Designing a nanobody against a Dehalococcoidia phosphohydrolase-associated domain

One glutamate on this target meets all three binding loops of the starting nanobody. It sits on a helix, with more acidic residues to one side and a patch of leucine, valine and isoleucine to the other. The target is a phosphohydrolase-associated domain-containing protein from Dehalococcoidia, and the binder is a 125-residue nanobody (VHH). Every structure and binding outcome here comes from computer prediction, and none from measurement.

Target sequence: MSPETREAANALRQFLFERVYNIAREEAERAREVVRLLYQYLIGHDEALPTEYKLRDESVARRVVDYIAGMTDNYAQGMAERIITSQHERKARI

Starting nanobody: QVQLVESGGGSVQAGGSLRLSCAASGYTVVLINIGWFRQAPGKEREGVAALRTSSGKLYYADSVKGRFTVSLDNAKNTVYLQMNSLKPEDTALYYCAAALLFRGSFDNEDYYDYWGQGTQVTVSA

Here is the predicted structure of the unmutated complex.
């Protein structure tokens, strides 16, 4: 392998590693942001909890945490967007 | 309901400085993306500077890099824009904007959920 080919391969490898690392870091940051939004919303809207979480003999905060902890990432992201859209549509119509 | 109130605008001569403030109130959820936009007469509104509060990531438009600094005071729920070395082309109505989630860019105004009323900055030659 020529020195030029080796340098190009190393540059490509570094670029791909950094891209994957940056994507993973962004996904983690987004997940933390979504969880914070859901927690802050649900702590003030515990009527939105599923029945099985409403019936638990624990604090509201613990039930909310347990509900969020059981979500898939896709479900959590979808709920966060619905919360935002609902508030945005309500404001736009009034 | 989230409300954003800008202050600190005014008139200054070229080379001068101003510090804009954006006080946020009425929110029960964390504001994830907070930024400053500006609109000069007859021009489209453009992104100036922004902060992603979860990571501290910063954005600055090329035209203001090195002259403007955005910062957050969590204790006061206030975001600042320190504007130094001001130029006549910085003259505009400056808006504070905030989002509940980061949606992929700092300078797309469609990605911000809440907006202030704006504060005028005028820079004389």
């Amino acid at each position: 392998m020529s020195p030029e080919t080796r340098e190009a391969a190393n540059a490509l490898r570094q670029f791909l590693f950094e891209r994957v690392y940056n994507i993973a870091r962004e996904e983690a940051e987004r997940a933390r942001e979504v969880v914070r939004l859901l927690y802050q919303y649900l702590i003030g809207h515990d009527e939105a909890l599923p029945t099985e979480y409403k019936l638990r003999d624990e604090s509201v905060a613990r039930r909310v945490v347990d509900y969020i902890a059981g979500m898939t990432d896709n479900y959590a992201q979808g709920m966060a967007e619905r919360i935002i859209t609902s508030q945005h549509e309500r404001k736009a119509r009034i | 309901q989230v409300q954003l109130v800008e202050s600190g605008g005014g008139s200054v001569q070229a080379g001068g400085s101003l510090r804009l403030s954006c006080a946020a109130s009425g929110y029960t959820v964390v504001l994830i993306n907070i930024g400053w936009f500006r609109q000069a007469p007859g021009k489209e509104r453009e992104g100036v500077a922004a902060l992603r509060t979860s990571s501290g990531k910063l954005y600055y438009a090329d035209s203001v890099k090195g002259r403007f600094t955005v910062s957050l005071d969590n204790a006061k729920n206030t975001v600042y824009l320190q504007m130094n070395s001001l130029k006549p082309e910085d003259t505009a109505l400056y808006y504070c904007a905030a989002a509940l989630l980061f949606r992929g860019s700092f300078d797309n105004e469609d990605y911000y959920d809440y907006w202030g009323q704006g504060t005028q900055v005028t820079v004389s030659a």

Residues are numbered sequentially along each chain, with no antibody numbering scheme, so that glutamate is the target's E33. Each design makes one or more substitutions in the running best, which at first is the starting nanobody.

Design 1. R103I replaces a CDR3 arginine that only grazes the target's R30, E81 and I84. In terms of predicted binding, R103I is a step backward from the running best. The variant has no reliable bound structure. Even with so little direct contact, a positive charge near the target's E81 may be useful, and isoleucine cannot supply one.

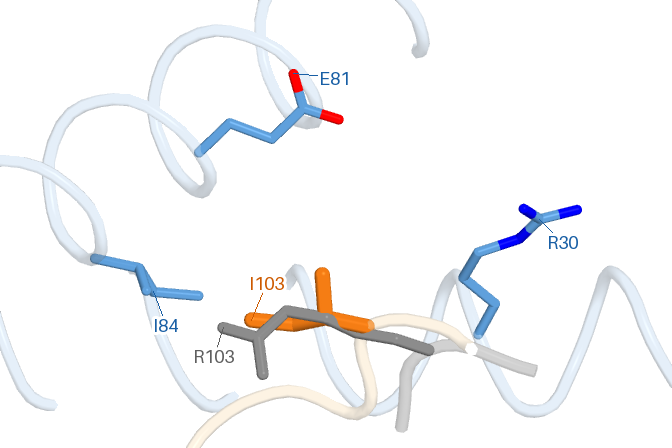
R103I beside target R30, E81 and I84, with the old side chain in gray, the new one in orange and target residues in blue. The close-ups each come from a single predicted structure, whose polar contacts are dashed; only those that persist from model to model count as bonds in the text.

Design 2. F102V shrinks a CDR3 residue whose backbone hydrogen bonds to the target's R30. With F102V present, the binder's hold on the target is expected to loosen. No trustworthy complex emerges. Valine has the same backbone atoms, so the contact alone does not explain this, but the aromatic ring may help shape the loop.

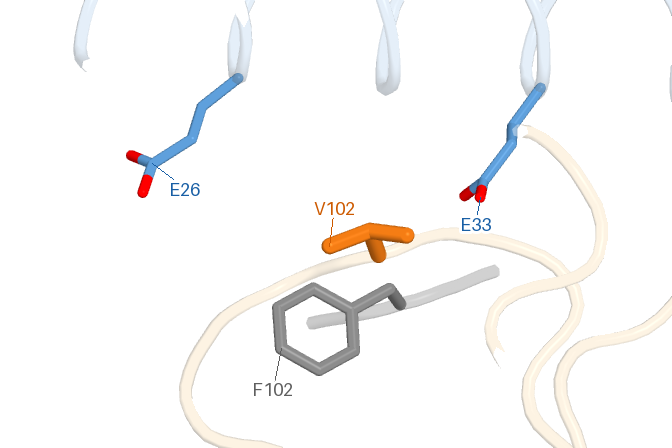
F102V with target E26 and E33.

Design 3. R52H/S55K changes CDR2, where R52 forms salt bridges with the target's E26, E29 and E33, and S55 hydrogen bonds to target E29 through both side chain and backbone. The bottom line on R52H/S55K is poorer predicted binding. The binder's placement becomes uncertain. Histidine is shorter than arginine and mostly uncharged, and lysine may crowd the serine's spot, though either could be responsible.

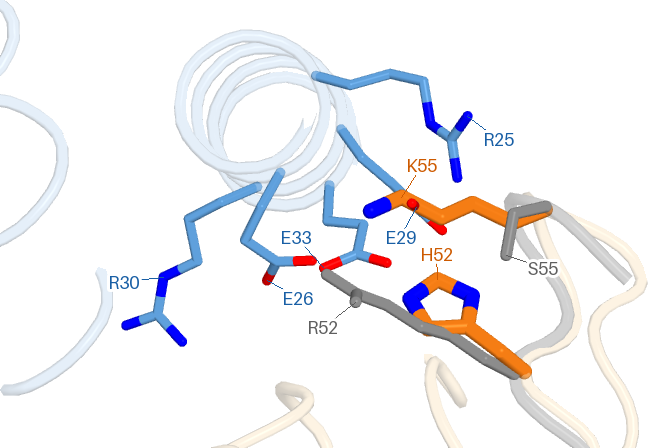
R52H/S55K laid onto the earlier design's pose, near target E26, E29 and E33.

Design 4. L101N/F102L/Y114T alters CDR3. L101 nestles against the target's E33, V34, L37 and I84, the F102 backbone bonds to target R30, and Y114 hydrogen bonds to target Q87. Following these substitutions, the modelled complex is less stable. It has no dependable geometry. A polar asparagine seems a poor match for that oily patch, but its effect cannot be separated from the loss of the aromatic rings.

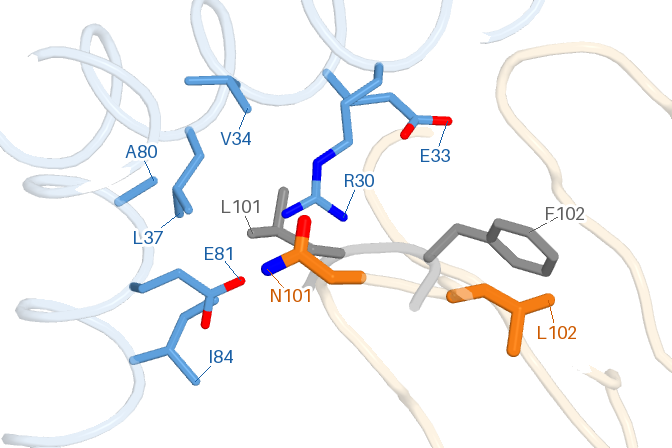
L101N/F102L superimposed on the earlier design's pose, with target R30, V34, L37 and I84.

Design 5. I32N/S55Y/D113Y reaches into every loop. I32 in CDR1 rests on the target's E33, S55 bonds to target E29, and D113 in CDR3 brushes target I84 and H88. This variant is predicted to leave the binder less able to bind the target. How it would dock is unclear. Lost packing at binder position 32 could contribute, as could the bulk of either tyrosine.

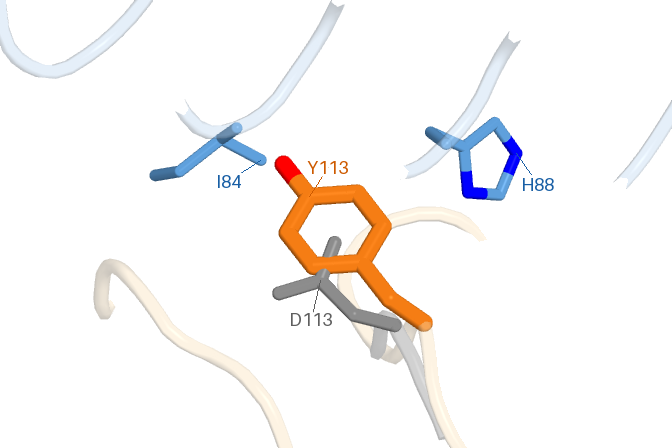
D113Y laid onto the earlier design's pose, beside target I84 and H88.

Design 6. R52K swaps one positive residue for another at the salt bridges to the target's E26, E29 and E33. Within the binder, the R52K change decreases its computed affinity for the target. No convincing arrangement is found. Charge alone is apparently not enough: arginine's broad guanidinium group can span neighboring carboxylates in a way that lysine's compact amine probably cannot.

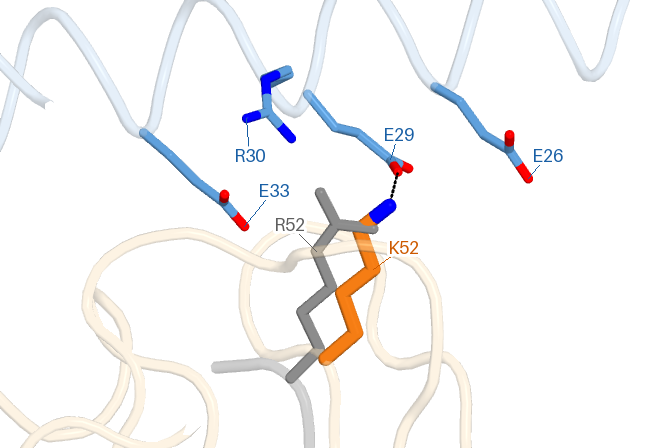
R52K with target E26, E29, R30 and E33.

Design 7. T28D/S54G/F102G changes a CDR1 threonine that skims the target's Q40, a CDR2 serine that hydrogen bonds to target E29 and E33, and the phenylalanine whose backbone meets target R30. For predicted binding, the combination is a step back from the running best. The complex is left poorly defined. The glycines remove a hydroxyl and a ring and may make their loops floppier, though no substitution is isolated here.

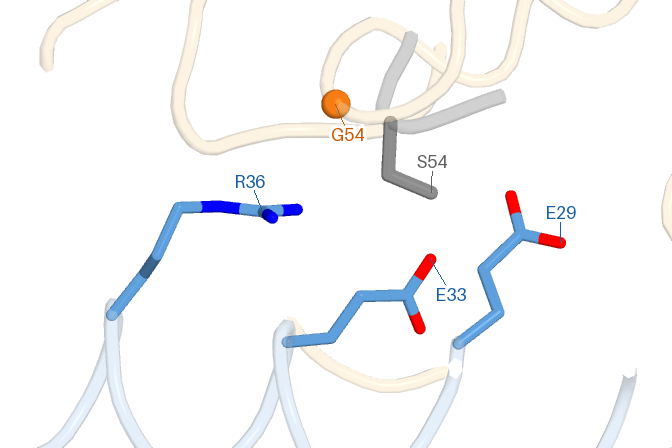
S54G with target E29, E33 and R36.

Design 8. V30Y/R52N/L100N replaces a CDR1 valine whose backbone bonds to the target's Q40, the arginine facing the target's glutamates, and a CDR3 leucine lying against target I84. With these in place, the binder's grip is expected to loosen. No bound structure can be trusted. Losing R52 is a plausible cause, given design 6, but the other substitutions may add to it.

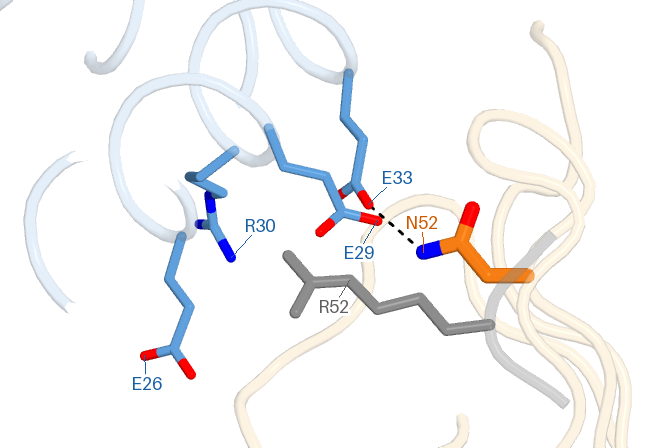
R52N with target E26, E29, R30 and E33.

Design 9. V30I/L31P/I32V rewrites a stretch of CDR1. The V30 backbone bonds to the target's Q40, L31 has no lasting contact, and I32 leans on target E33. The bottom line on V30I/L31P/I32V is improved predicted binding, and it becomes the running best. I30 keeps the backbone bond and now also packs against target Q40, V32 still meets target E33, and the binder's V29 picks up target Y41. P31 makes no steady contact but may stiffen the loop, and the credit belongs to the set as a whole.

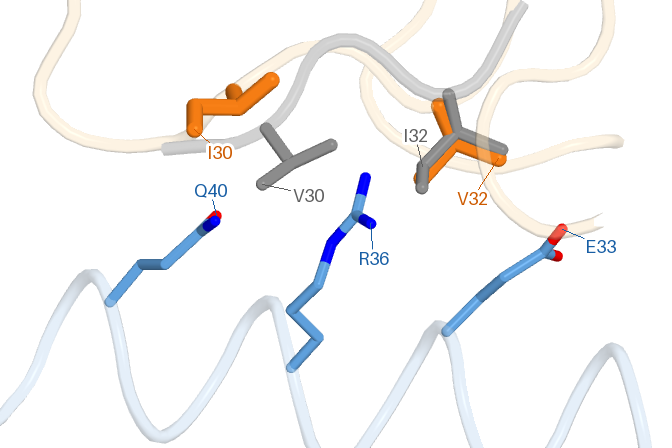
V30I/I32V with target E33, R36 and Q40.

Design 10. V29I/T53R changes a CDR1 valine that sits against the target's L37, Q40 and Y41, and a CDR2 threonine that barely reaches target R36. Following V29I/T53R, the modelled complex is more stable, so both are carried forward. I29 packs against target L37 and Q87, R53 finds no steady partner, and the binder's S54 now also rests on target E29. Isoleucine may fill the space between helices better, or the added positive charge may suit the acidic surface nearby.

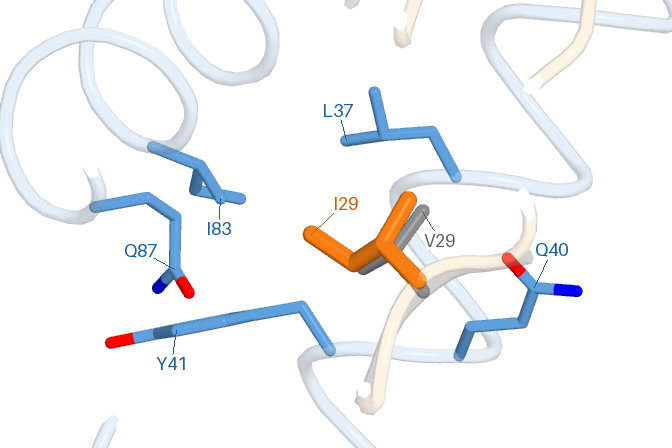
V29I with target L37, Q40, Y41, I83 and Q87.

Design 11. L100F enlarges the CDR3 leucine that lies against the target's I84. The L100F variant is predicted to be less able to bind the target. F100 still contacts target I84, but the backbone hydrogen bond from the binder's F102 to target R30 disappears. The ring probably nudges the loop, giving up a polar contact without finding a new partner.

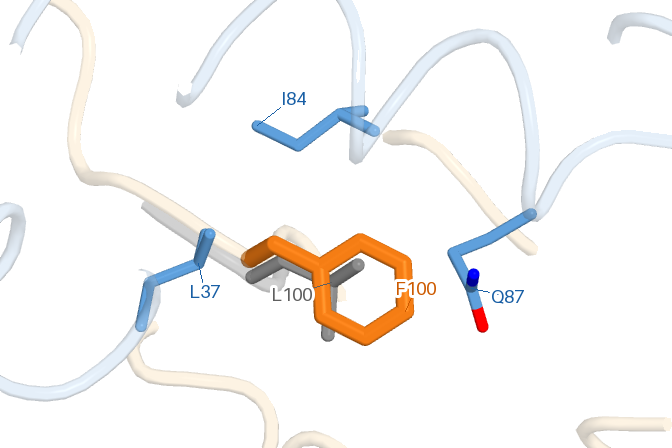
L100F with target L37, I84 and Q87.

Design 12. S54N/L101F/R103K makes fairly conservative swaps. In the running best, S54 bonds to the target's E29 and E33, L101 packs against target E33, V34, L37 and I84, and R103 now forms a salt bridge with target E81. Together the changes sharply decrease the binder's computed affinity. The variant has no credible docking position. These spots may demand a particular shape as well as the right chemistry, though the loss cannot be pinned on one.

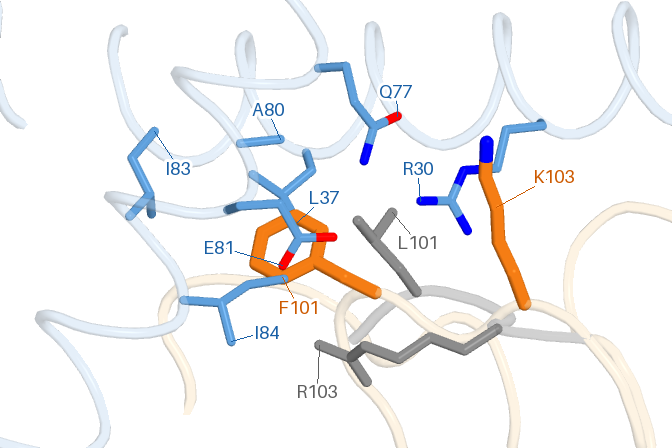
L101F/R103K laid onto the earlier design's pose, with target R30, L37, E81 and I84.

Design 13. L101E puts a glutamate where the leucine meets the target's E33, V34, L37 and I84. In terms of predicted binding, L101E is a long step backward from the running best. The binder no longer settles reliably on the target. The likely reason is that leucine's nonpolar packing is traded for a buried charge, which target E33 may also repel.

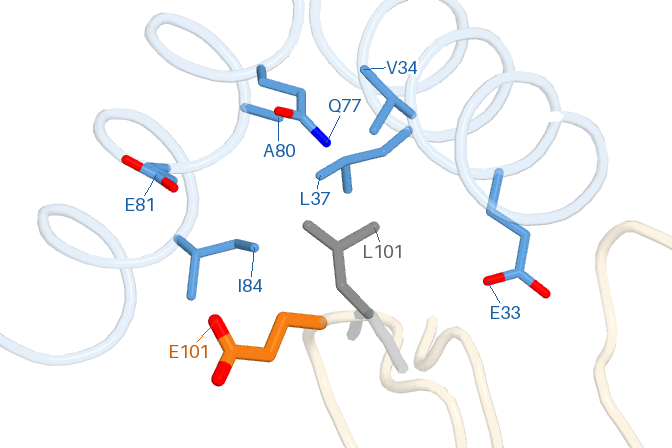
L101E with target E33, V34, L37, E81 and I84.

Design 14. N33L replaces a CDR1 asparagine of the binder that has no consistent contact with the target. With N33L present, the binder's hold is expected to tighten, and this design becomes the running best. L33 has no consistent contact either, so direct packing on the target does not explain the gain. The leucine may support the binding loops from within the nanobody.

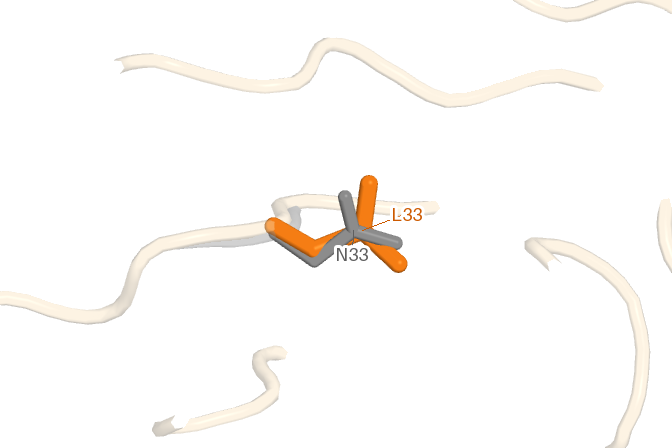
N33L, with no target residue close enough to be drawn.

Design 15. D113G removes a CDR3 side chain that, in the running best, hydrogen bonds to and packs against the target's H88, while its backbone bonds to target K91. The bottom line on D113G is much poorer predicted binding. No reliable complex is obtained. Glycine offers the histidine no side-chain partner, and its flexibility may also unsettle the backbone bond.

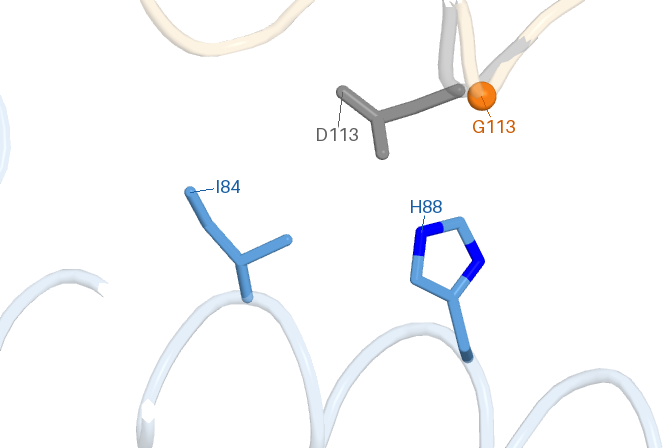
D113G superimposed on the earlier design's pose, beside target I84 and H88.

Design 16. L101R/D113L replaces the leucine on the target's V34, L37 and I84 patch and the aspartate that engages target H88 and K91. Following L101R/D113L, the modelled complex is far less stable. Its geometry is uncertain. A charge now faces a nonpolar surface and a nonpolar group faces a hydrogen-bonding partner, so both substitutions may be costly.

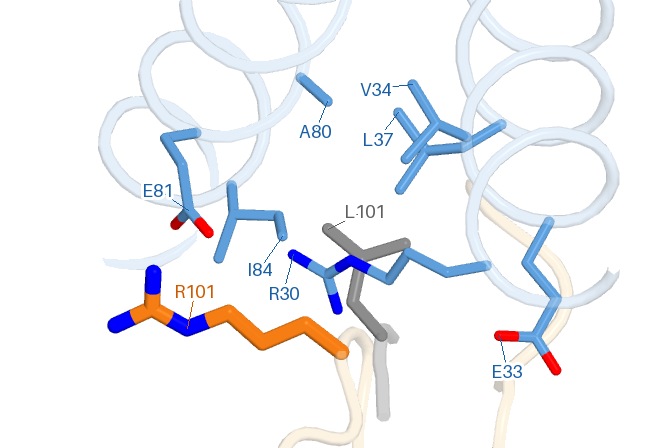
L101R laid onto the earlier design's pose, with target E33, V34, L37 and I84.

Design 17. T28S/L101T/D113S shortens the threonine that skims the target's Q40, the leucine on the nonpolar patch and the aspartate at target H88 and K91. This variant is predicted to leave the binder less able to bind. S28 still skims target Q40, but T101 reaches only target I84, and S113 merely grazes target H88 and K91. The binder's L100 gains contact with target Q87, apparently too little to offset what the smaller side chains give up.

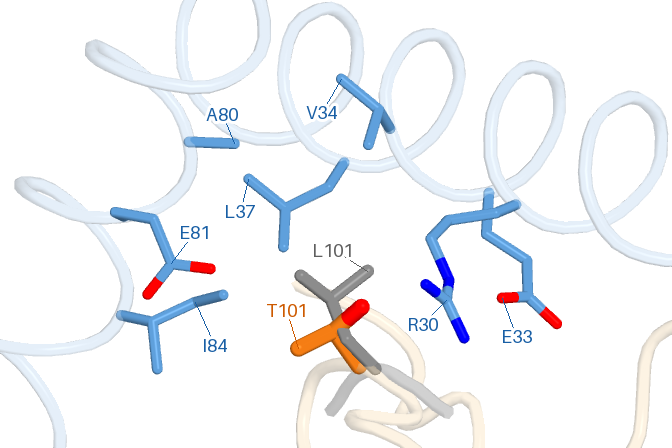
L101T with target E33, V34, L37 and I84.

Design 18. P31T/V32D/D113Q changes the proline with no steady contact, the valine resting on the target's E33, and the aspartate bonded to target H88 and K91. These changes greatly decrease the binder's computed affinity. No dependable bound structure remains. D32 would bring a negative charge up to target E33, while losing the proline's rigidity or the charge at binder position 113 could also matter.

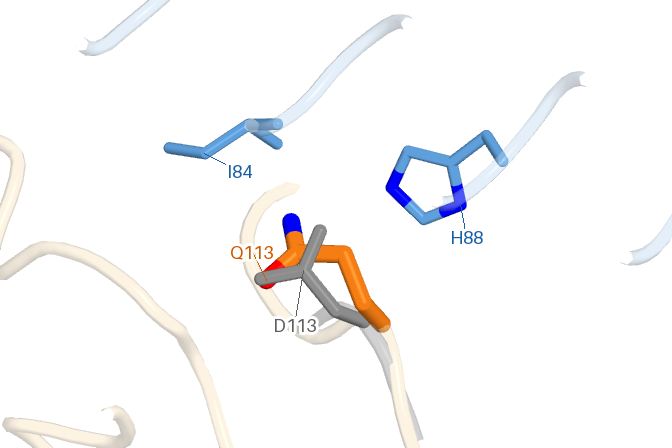
D113Q laid onto the earlier design's pose, beside target I84 and H88.

The best design overall is design 14, which carries V29I/V30I/L31P/I32V/N33L/T53R. It is predicted to bind far better than the starting nanobody, although its modelled interface is only moderately certain.

Final nanobody: QVQLVESGGGSVQAGGSLRLSCAASGYTIIPVLIGWFRQAPGKEREGVAALRRSSGKLYYADSVKGRFTVSLDNAKNTVYLQMNSLKPEDTALYYCAAALLFRGSFDNEDYYDYWGQGTQVTVSA

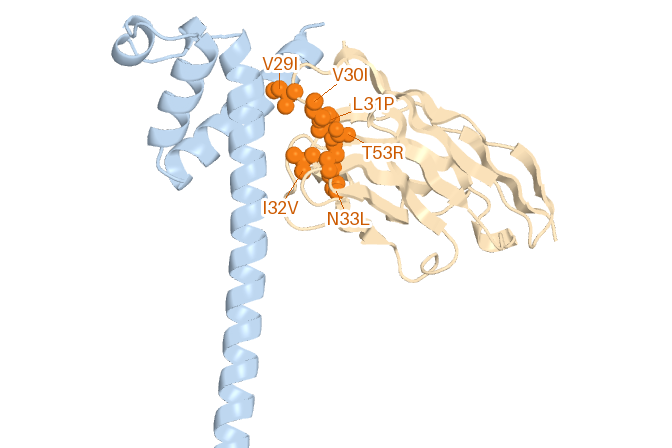
The whole final complex, with the target in pale blue, the binder in pale orange and the side chains that differ from the start as orange spheres.

What does this target want from a binder? At its acidic E26, E29 and E33, the predictions favor an arginine at binder position 52, where even lysine falls short. The serines at 54 and 55 add hydrogen bonds, although they were only ever changed alongside other residues.

On the target's V34, L37 and I84, the predictions favor leucine at binder position 101, with leucine beside it at 100 and phenylalanine at 102. Further along CDR3, they favor R103 opposite target E81 and D113 opposite target H88 and K91.

In CDR1 they favor aliphatic side chains. In the final model, the binder's I29 lies on target L37 and Y41, I30 on target Q40 and V32 on target E33, with P31 and L33 possibly supporting the loop. Of these substitutions, only N33L was tested alone.

The predictions argue against charged or polar residues at binder position 101, extra bulk at 100, smaller side chains at 102, and giving up R52, R103 or D113.